# Editing an antibody Fv against an Ekhidna ferredoxin subunit

The starting design is an antibody Fv modelled against the strands and loops of the 3-phenylpropionate/trans-cinnamate dioxygenase ferredoxin subunit from Ekhidna. Every structure and every reported effect is computed rather than measured.

Target: MKVKLFESQAKAKEVLNDNEPRLVRAEGKEICIVRKGERIFAFQDACAHMGENLHKGKTNYLNEIVCPLHTYRFNMKTGEEAEQRCKSLKVYDIITDSEGIHLEI

Starting design: VH: EVQLVQSGAEVKKPGSSVKVSCKASGGSSRDQAISWVRQAPGQGLEWMGVIDISGGLANYAQKFQGRVTITADESTSTAYMELSSLRSEDTAVYYCARIIRAHTVMAYWGQGTLVTVSS VL: NFMLTQPHSVSESPGKTVTISCTRSSGSVEDFKIQWYQQRPGSAPTTVIYESTKRASGVPDRFSGSIDSSSNSASLTISGLKTEDEADYYCQSDSSDLDDAVFGGGTKLTVL

The two are predicted to dock like this:
């Protein structure tokens, strides 16, 4: 199922600051999104370690989301935790077409 | 044992490009990130960018955006750094460094590749 | 963007203790971990300290790292100085704003 997030890359850049995690609620799910330039990453908002909200965390230069509670680090493309100490995050595809930028759930 | 072996020294003319290779051996290839750092003669270390080899996802220092391209060949465990539109101030030793994903440190370094840009 | 500021040089006698500072211009050192690298002349850098306080494998106990939140700085402390410690030392951190890895300008340690 596709959910439109933005009409265009220009609109996405107006709404999302670079490297600033944001919460999206769609289809009964809480999803964290991060924009890095024209790339948008989407993954479950609940940290796989203890459920802390990842949108309250920060990113790093390795394209990881850093959980604010115990600094667990997850790859934003694959969802994999840096030391494989817990389950991977569910990641969601972002689809860009002529009608905009969409989240695939 | 983790090792990083870089391609040999190069002499380039202004306006050309250079592509330096970095072959990683040992350790787990699954979780490799390779960072590129340069050092001009008598100067400090300058970060250029990083690639996650398994995902092919690169991230570049703002200073080099548009001039640097970092790629990887997962099948050979080799990363590449290509710097275009070379100038004399690009004369430097170029290092690759492997990041251990348990932390964000550049834990293992290649031997360095001297790139000299002169007419 | 941010900067990491180190003294250009420090010197001390063998057997003594030296401290090399690294001041972060923005963003807290509590939130952004500091790495320390040693570079001997003609050699590639090697890791000394990671995550601000942890010694890399094979690094002697006389090397230690610390942070000071009030001055927003990190320090590399080398006790029992040996002539082999003579090297350039670089601190490094990252920034979530640009997601850049940033090095300090480097400190030349001379062991007199």
């Amino acid at each position: 199922m596709k959910v439109k997030l933005f009409e265009s890359q220009a609109k996405a850049k107006e709404v999302l600051n670079d490297n600033e995690p944001r919460l999206v609620r769609a289809e009964g799910k809480e999803i964290c999104i991060v924009r890095k330039g024209e790339r948008i990453f989407a993954f479950q908002d609940a940290c796989a370690h203890m459920g802390e909200n990842l949108h309250k965390g920060k990113t790093n230069y390795l394209n990881e989301i850093v959980c604010p509670l115990h600094t667990y680090r997850f790859n934003m493309k694959t969802g994999e935790e840096a030391e494989q100490r817990c389950k991977s995050l569910k990641v969601y595809d972002i689809i860009t077409d002529s009608e905009g930028i969409h989240l695939e759930i | 044992e983790v090792q990083l072996v870089q391609s040999g020294a190069e002499v380039k003319k202004p306006g050309s490009s250079v592509k330096v290779s970095c072959k990683a051996s040992g350790g787990s290839s699954r979780d490799q990130a390779i960072s590129w750092v340069r050092q001009a003669p008598g100067q400090g270390l300058e970060w250029m960018g990083v690639i996650d080899i398994s995902g092919g996802l690169a991230n570049y220092a703002q200073k080099f955006q548009g001039r640097v391209t970092i790629t990887a060949d997962e099948s050979t465990s080799t990363a590449y750094m290509e710097l275009s539109s070379l100038r004399s101030e690009d004369t430097a030793v170029y290092y690759c460094a492997r990041i251990i994903r348990a932390h964000t440190v550049m834990a293992y370094w290649g031997q360095g590749t001297l790139v000299t840009v002169s007419s | 963007n941010f900067m990491l500021t180190q003294p250009h040089s420090v010197s001390e006698s063998p057997g003594k203790t030296v401290t090399i500072s690294c001041t972060r211009s923005s963003g807290s050192v509590e939130d952004f971990k500091i790495q320390w690298y040693q570079q001997r002349p003609g050699s590639a850098p090697t890791t000394v300290i990671y995550e601000s306080t942890k010694r890399a494998s094979g690094v002697p106990d006389r090397f230690s790292g610390s942070i000071d939140s009030s001055s927003n700085s990190a320090s590399l402390t080398i006790s029992g100085l040996k002539t082999e410690d003579e090297a350039d030392y670089y601190c490094q951190s990252d920034s979530s704003d640009l997601d850049d890895a940033v090095f300090g300008g480097g400190t030349k340690l001379t062991v007199l």

Numbering is sequential along each chain and follows no antibody scheme. The target loop carrying Y61 and L62 sits between the two chains. Heavy-chain W47, V50 and I99 and light-chain D94, D99 and A101 surround the tyrosine, while heavy-chain N59 and T104 hydrogen-bond to it. Salt bridges join heavy-chain R101 to target E64 and light-chain D99 to target K36. To one side, CDR-H2 meets target R39, F41, N63, N75 and K77.

Each round is compared with the template, the best design so far.

## Round 1: light-chain D94S

The complex bearing light-chain D94S is predicted to be far looser than the starting one. The CDR-L3 aspartate lies against target Y61, and with serine no reliable pose emerges. The shorter, neutral side chain may leave the tyrosine unsupported. The template keeps aspartate.

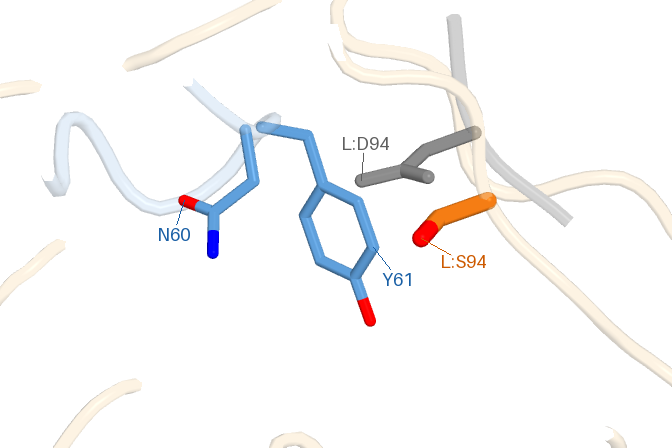
Light-chain D94S beside target N60 and Y61, with the old side chain gray, the new one orange and target residues blue. In every panel, a dashed line is a polar contact in that particular model; the text goes by what most predictions agree on, which may be fewer bonds.

## Round 2: light-chain F32W

According to the prediction, light-chain F32W makes the binder no better or worse at holding the target. The CDR-L1 phenylalanine grazes target K58, while the larger tryptophan rests against it. Covering more of a flexible lysine seems worth little, and the edit is dropped.

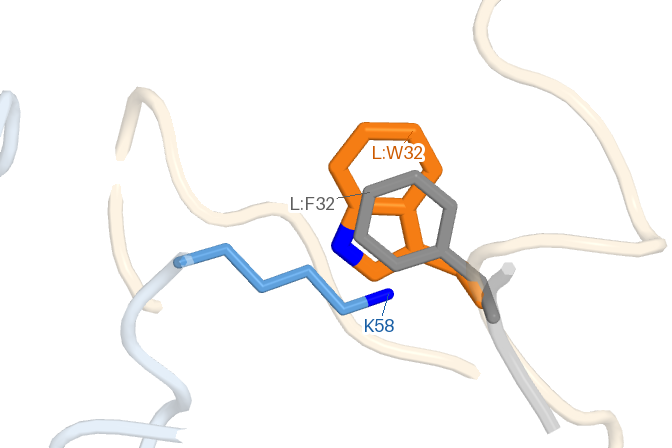
Light-chain F32W beside target K58.

## Round 3: heavy-chain D31L + light-chain D94G

With heavy-chain D31L + light-chain D94G, predicted binding is diminished. The first edit removes a CDR-H1 negative charge near target E80, and the second removes a side chain that meets target Y61. The variant cannot be placed with confidence. Round 1 casts suspicion on the glycine, but the edits are not separated, and neither is kept.

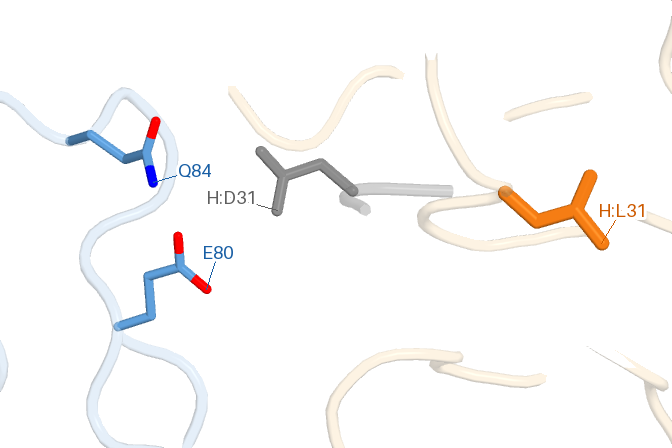
Heavy-chain D31L near target E80 and Q84, with the variant laid onto the template's pose.

## Round 4: heavy-chain V50Y + R101Q

After heavy-chain V50Y + R101Q, the modelled interface is far less stable. In the template, the valine contacts target Y61 and L62, and the arginine pairs with target E64. The variant has no dependable pose. Tyrosine might crowd the loop, and glutamine cannot form the salt bridge, so either could be responsible. The template stands.

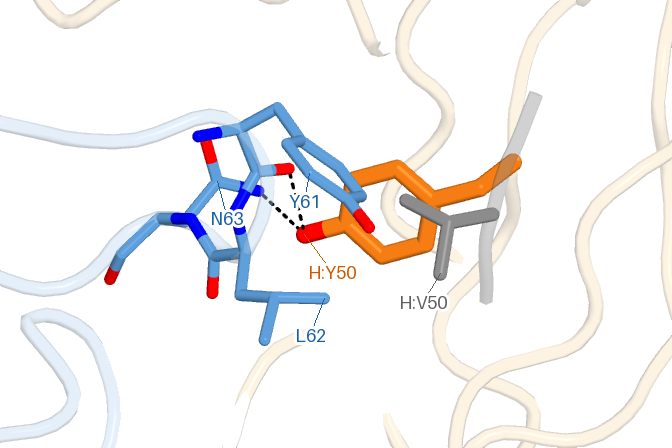
Heavy-chain V50Y beside target Y61, L62 and N63.

## Round 5: heavy-chain T104A

Carrying heavy-chain T104A, the binder is greatly improved in predicted binding. The CDR-H3 threonine presses on target L62 and R73 and makes a backbone hydrogen bond to target Y61. Alanine only brushes the first two.

Heavy-chain N59 gains a hydrogen bond to target N63, and heavy-chain R101 gains one to the backbone of target L62. Meanwhile, CDR-H2 loses bonds to target R39, N75 and K77, and light-chain E51 approaches the like-charged target E83. Removing a branched side chain may let the target loop settle well enough to outweigh those costs. This variant becomes the template.

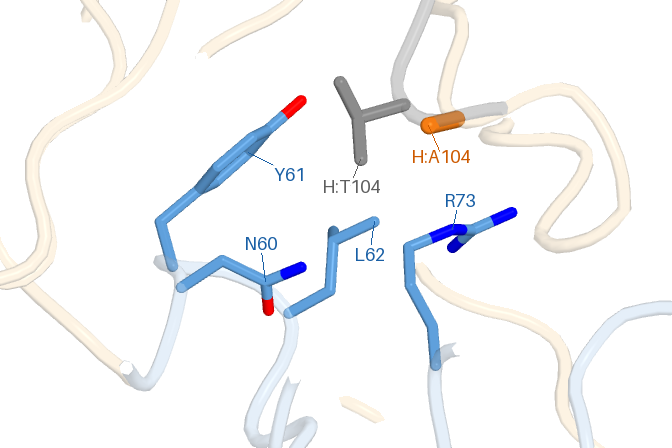
Heavy-chain T104A among target N60, Y61, L62 and R73.

## Round 6: heavy-chain V50F

The complex with heavy-chain V50F is expected to be about as tight as the template's. Valine now contacts only target Y61, while phenylalanine also reaches target L62. This template apparently has room for a ring here in CDR-H2 but gains nothing from it, so valine stays.

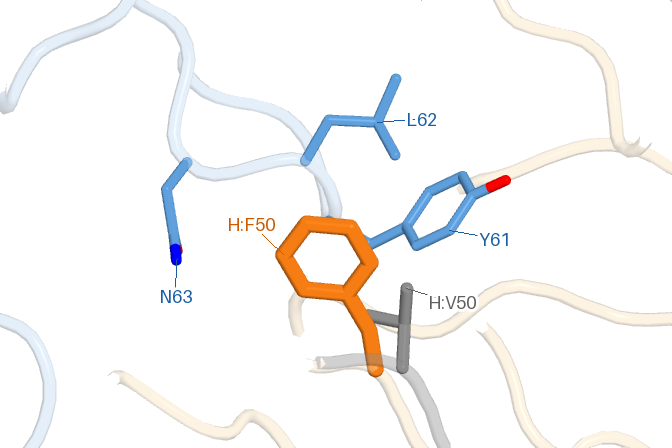
Heavy-chain V50F beside target Y61, L62 and N63.

## Round 7: heavy-chain R30G + S54A

Heavy-chain R30G + S54A leaves the predicted hold on the target about the same. Glycine gives up the CDR-H1 salt bridge to target E80. Alanine keeps the serine's bond to target K77, which runs through the backbone. New contacts from heavy-chain D31 to target N75 and heavy-chain D52 to target K77 may compensate. Neither edit is kept.

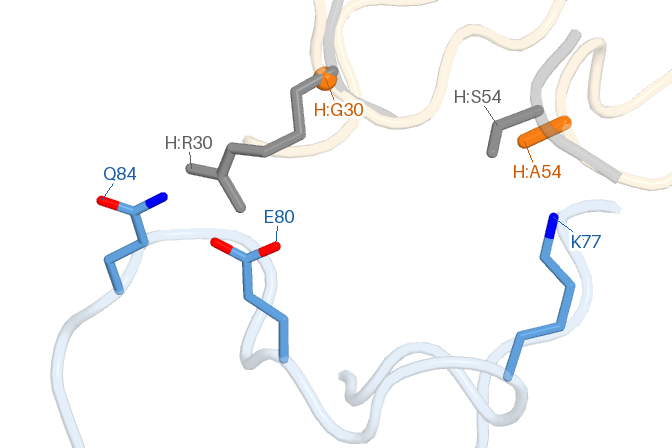
Heavy-chain R30G + S54A with target K77, E80 and Q84.

## Round 8: heavy-chain R30E

In the heavy-chain R30E mutant, computed binding is preserved. The salt bridge to target E80 disappears, and glutamate finds no lasting partner. Since even charge reversal is tolerated, the bridge seems to add little to this template, which stays as it is.

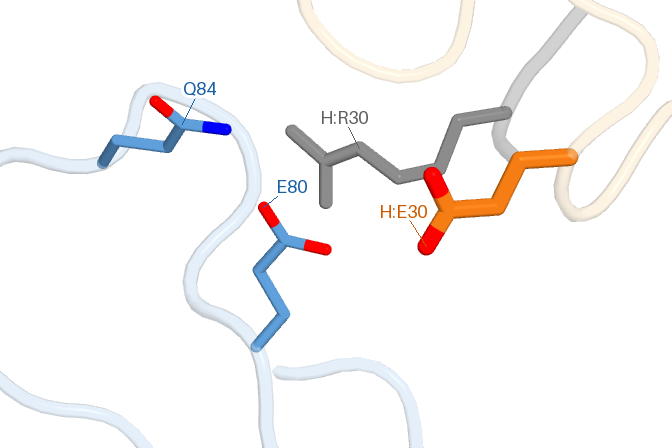
Heavy-chain R30E near target E80 and Q84.

## Round 9: heavy-chain G55D

The interface after heavy-chain G55D is predicted to be more stable. Glycine in CDR-H2 hardly reaches target K77, whereas aspartate lies against it and forms a salt bridge, a plausible source of the gain. Heavy-chain R30 also adds contact with target Q84 and a hydrogen bond to the backbone of target A82. Heavy-chain D31 no longer sits near the like charge of target E80. The edit joins the template.

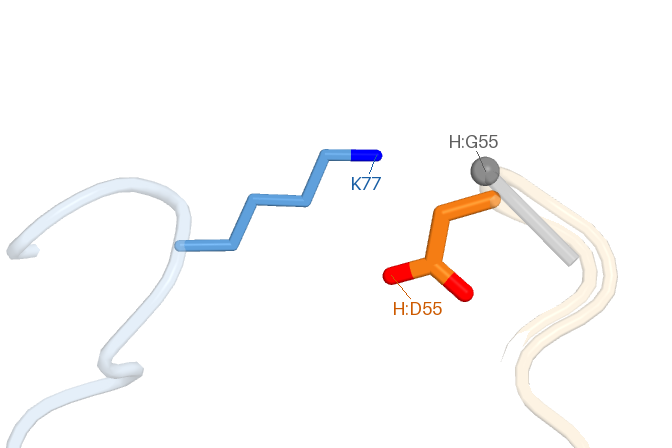
Heavy-chain G55D beside target K77.

## Round 10: heavy-chain R30Y + L57F

Carrying heavy-chain R30Y + L57F, the binder is impaired in modelled binding. Tyrosine loses the arginine's contacts with target E80, A82 and Q84. Phenylalanine keeps the leucine's contacts with target R39 and F41 and adds target K36 and N63, but heavy-chain V50 leaves target Y61. Either edit could carry the cost, and both are dropped.

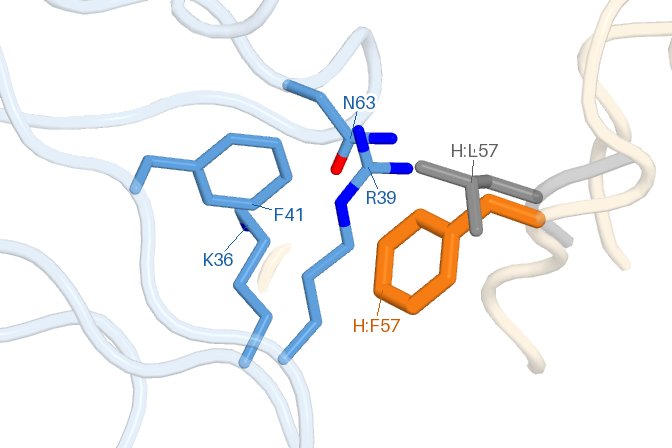
Heavy-chain L57F among target K36, R39, F41 and N63.

## Round 11: light-chain S96L

The complex bearing light-chain S96L is predicted to be about as tight as the template's. This CDR-L3 position trades serine's contact with target T59 for leucine's with target K58. The exchange appears even, and the template is unchanged.

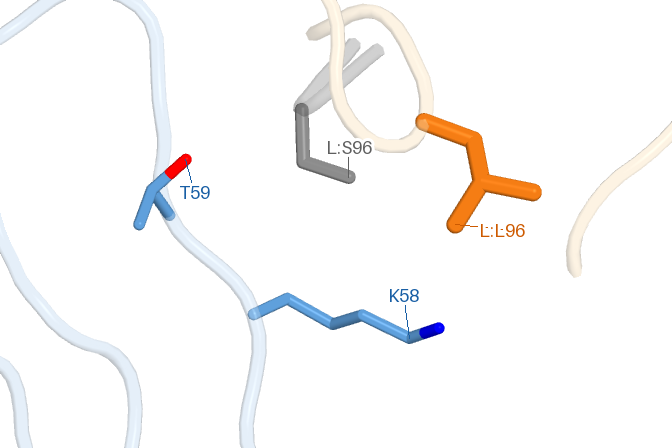
Light-chain S96L beside target K58 and T59.

## Round 12: heavy-chain R30T

According to the prediction, heavy-chain R30T makes the binder worse at holding the target. The short threonine keeps none of the contacts with target E80, A82 and Q84. Arginine is replaceable in rounds 7 and 8, so its value here may come from the wider network it has held since round 9. It stays.

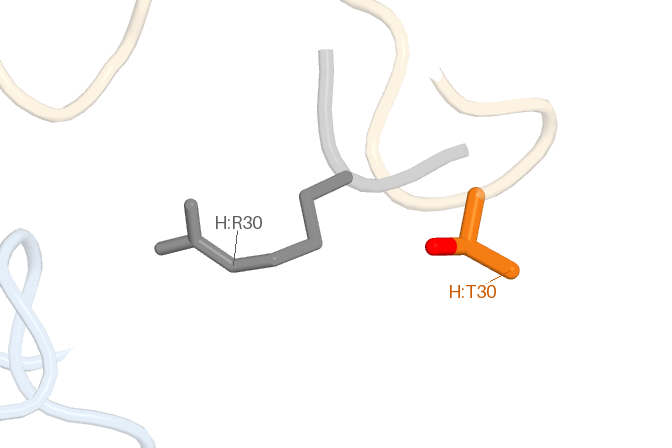
Heavy-chain R30T, with the earlier binder laid onto the variant's pose and no target residue close enough to draw.

## Round 13: light-chain S96L + D100E

With light-chain S96L + D100E, predicted binding is enhanced. Position 96 exchanges contact with target T59 for a backbone hydrogen bond to target K58, while either acid at position 100 only skims target Y61. Heavy-chain A58 and N59 gain hydrogen bonds to target K36, and the latter also settles against target Y61, though a few other contacts lapse.

The leucine alone is neutral in round 11, which points to the glutamate or the combination. The glutamate's own contacts do not explain the gain. Both edits enter the template.

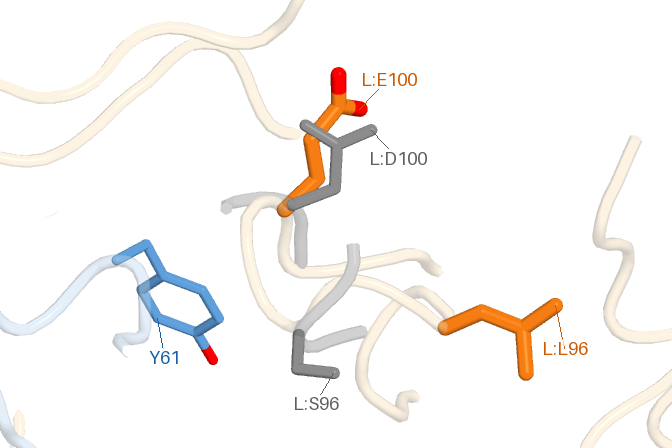
Light-chain S96L + D100E near target Y61, with the earlier binder laid onto the variant's pose.

## Round 14: light-chain F32Y + D99T

After light-chain F32Y + D99T, the modelled interface is about as stable as before. Tyrosine just reaches target K58, where phenylalanine has no steady contact. Light-chain D99, well connected at the start, now only grazes target Y61, as does threonine. Both positions appear peripheral in this pose, and neither edit is kept.

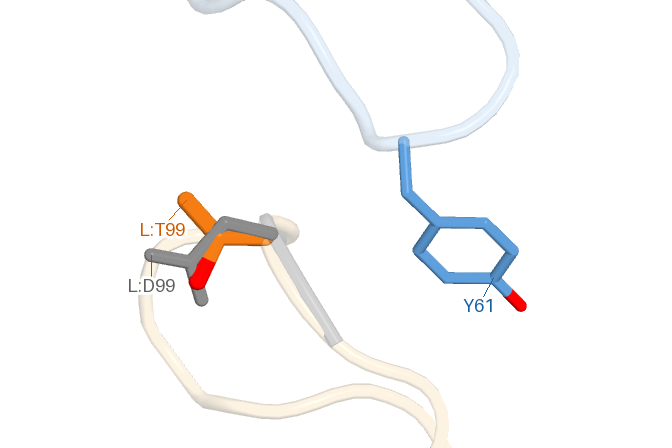
Light-chain D99T near target Y61.

## Round 15: heavy-chain A58T

Carrying heavy-chain A58T, the binder is expected to bind less well than the template. Alanine's backbone hydrogen bond to target K36 gives way to a faint contact with target N63. Heavy-chain N59 also loses target K36, and heavy-chain V50 loses target Y61. The branched side chain may shift CDR-H2, and alanine stays.

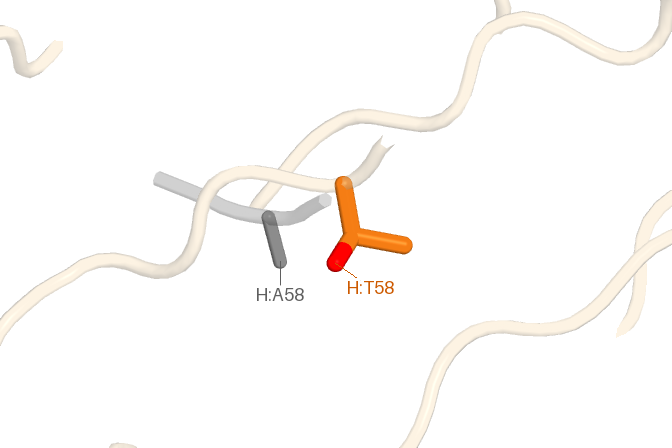
Heavy-chain A58T, with no target residue close enough to draw.

## Round 16: heavy-chain L57S

The complex with heavy-chain L57S is predicted to be looser than the template's. Leucine rests on target F41, while serine hydrogen-bonds to target N63 instead. That bond and a new salt bridge from heavy-chain D55 to target R39 apparently cannot replace hydrophobic cover of the ring. Leucine stays.

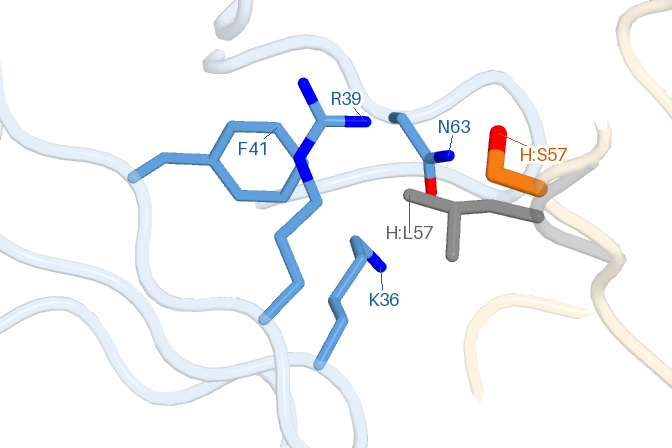
Heavy-chain L57S among target K36, R39, F41 and N63.

## Round 17: heavy-chain A102S + light-chain L98N

Heavy-chain A102S + light-chain L98N weakens the predicted hold on the target. Serine preserves alanine's contacts with target R73 and E83. Asparagine keeps the backbone bond to target Y61 and the contact with target N60, but loses leucine's packing against target K58 and V66. That nonpolar loss is the likelier cause, though neither edit is tested alone. Both are dropped.

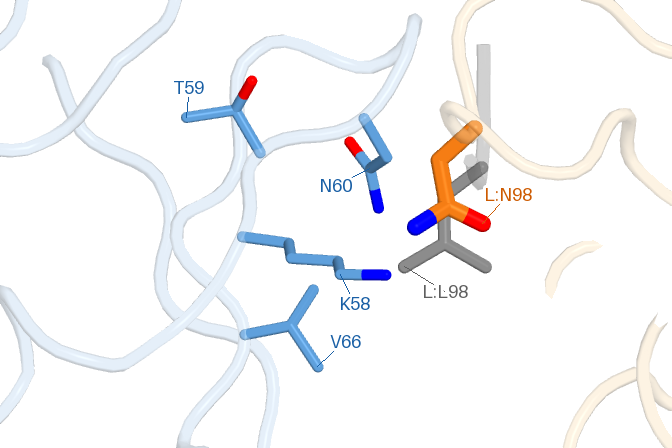
Light-chain L98N among target K58, T59, N60 and V66.

## Round 18: heavy-chain I99L

In the heavy-chain I99L mutant, computed binding is preserved. Both isomers lie against target L62, suggesting that this CDR-H3 site accepts either branching pattern. The template keeps isoleucine.

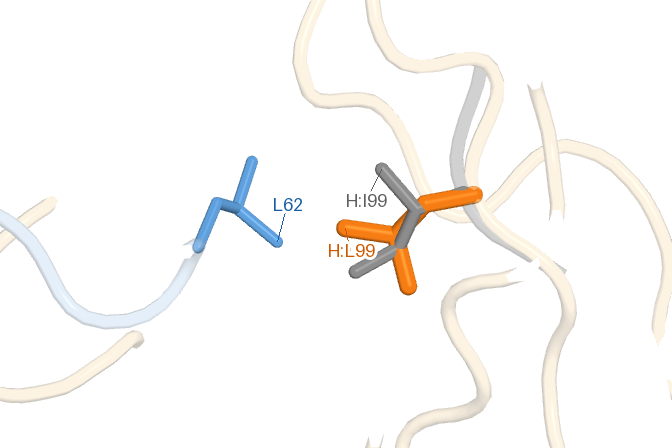
Heavy-chain I99L beside target L62.

## Heavy-chain G55D + T104A with light-chain S96L + D100E

The best design overall carries these four edits. It has a confidently modelled interface and is predicted to bind far better than the start.

Final design: VH: EVQLVQSGAEVKKPGSSVKVSCKASGGSSRDQAISWVRQAPGQGLEWMGVIDISDGLANYAQKFQGRVTITADESTSTAYMELSSLRSEDTAVYYCARIIRAHAVMAYWGQGTLVTVSS VL: NFMLTQPHSVSESPGKTVTISCTRSSGSVEDFKIQWYQQRPGSAPTTVIYESTKRASGVPDRFSGSIDSSSNSASLTISGLKTEDEADYYCQSDSLDLDEAVFGGGTKLTVL

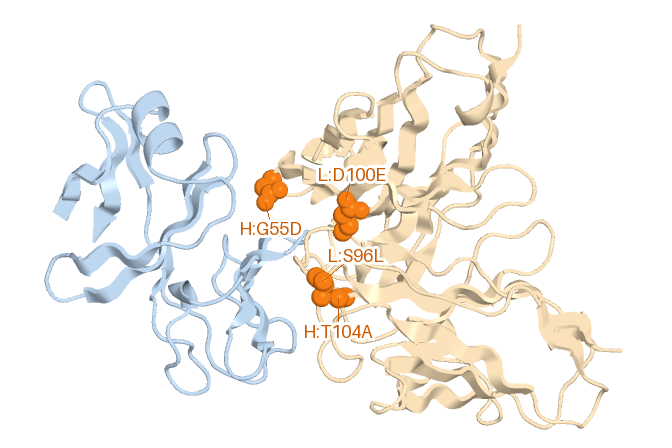
The whole final complex, with the target pale blue, the binder pale orange and side chains that differ from the start as orange spheres.

## What this target wants

The predictions favor enclosing target Y61 and L62 with nonpolar side chains at heavy-chain 47, 50 and 99, aspartate at light-chain 94 and a small alanine at heavy-chain 104. Around this core, they favor hydrophobic residues at heavy-chain 57 for target F41 and probably at light-chain 98 for target K58 and V66.

The favored charges complement the target: aspartate at heavy-chain 55 near target K77, arginine at heavy-chain 30 once it engages target E80, A82 and Q84, and probably arginine at heavy-chain 101 for target E64. Light-chain L96 and E100 are favored as a pair.

The predictions argue against shrinking light-chain D94, placing threonine at heavy-chain 58 or 104, or making the leucines at heavy-chain 57 and, less certainly, light-chain 98 polar. Larger rings at light-chain 32 bring no predicted benefit.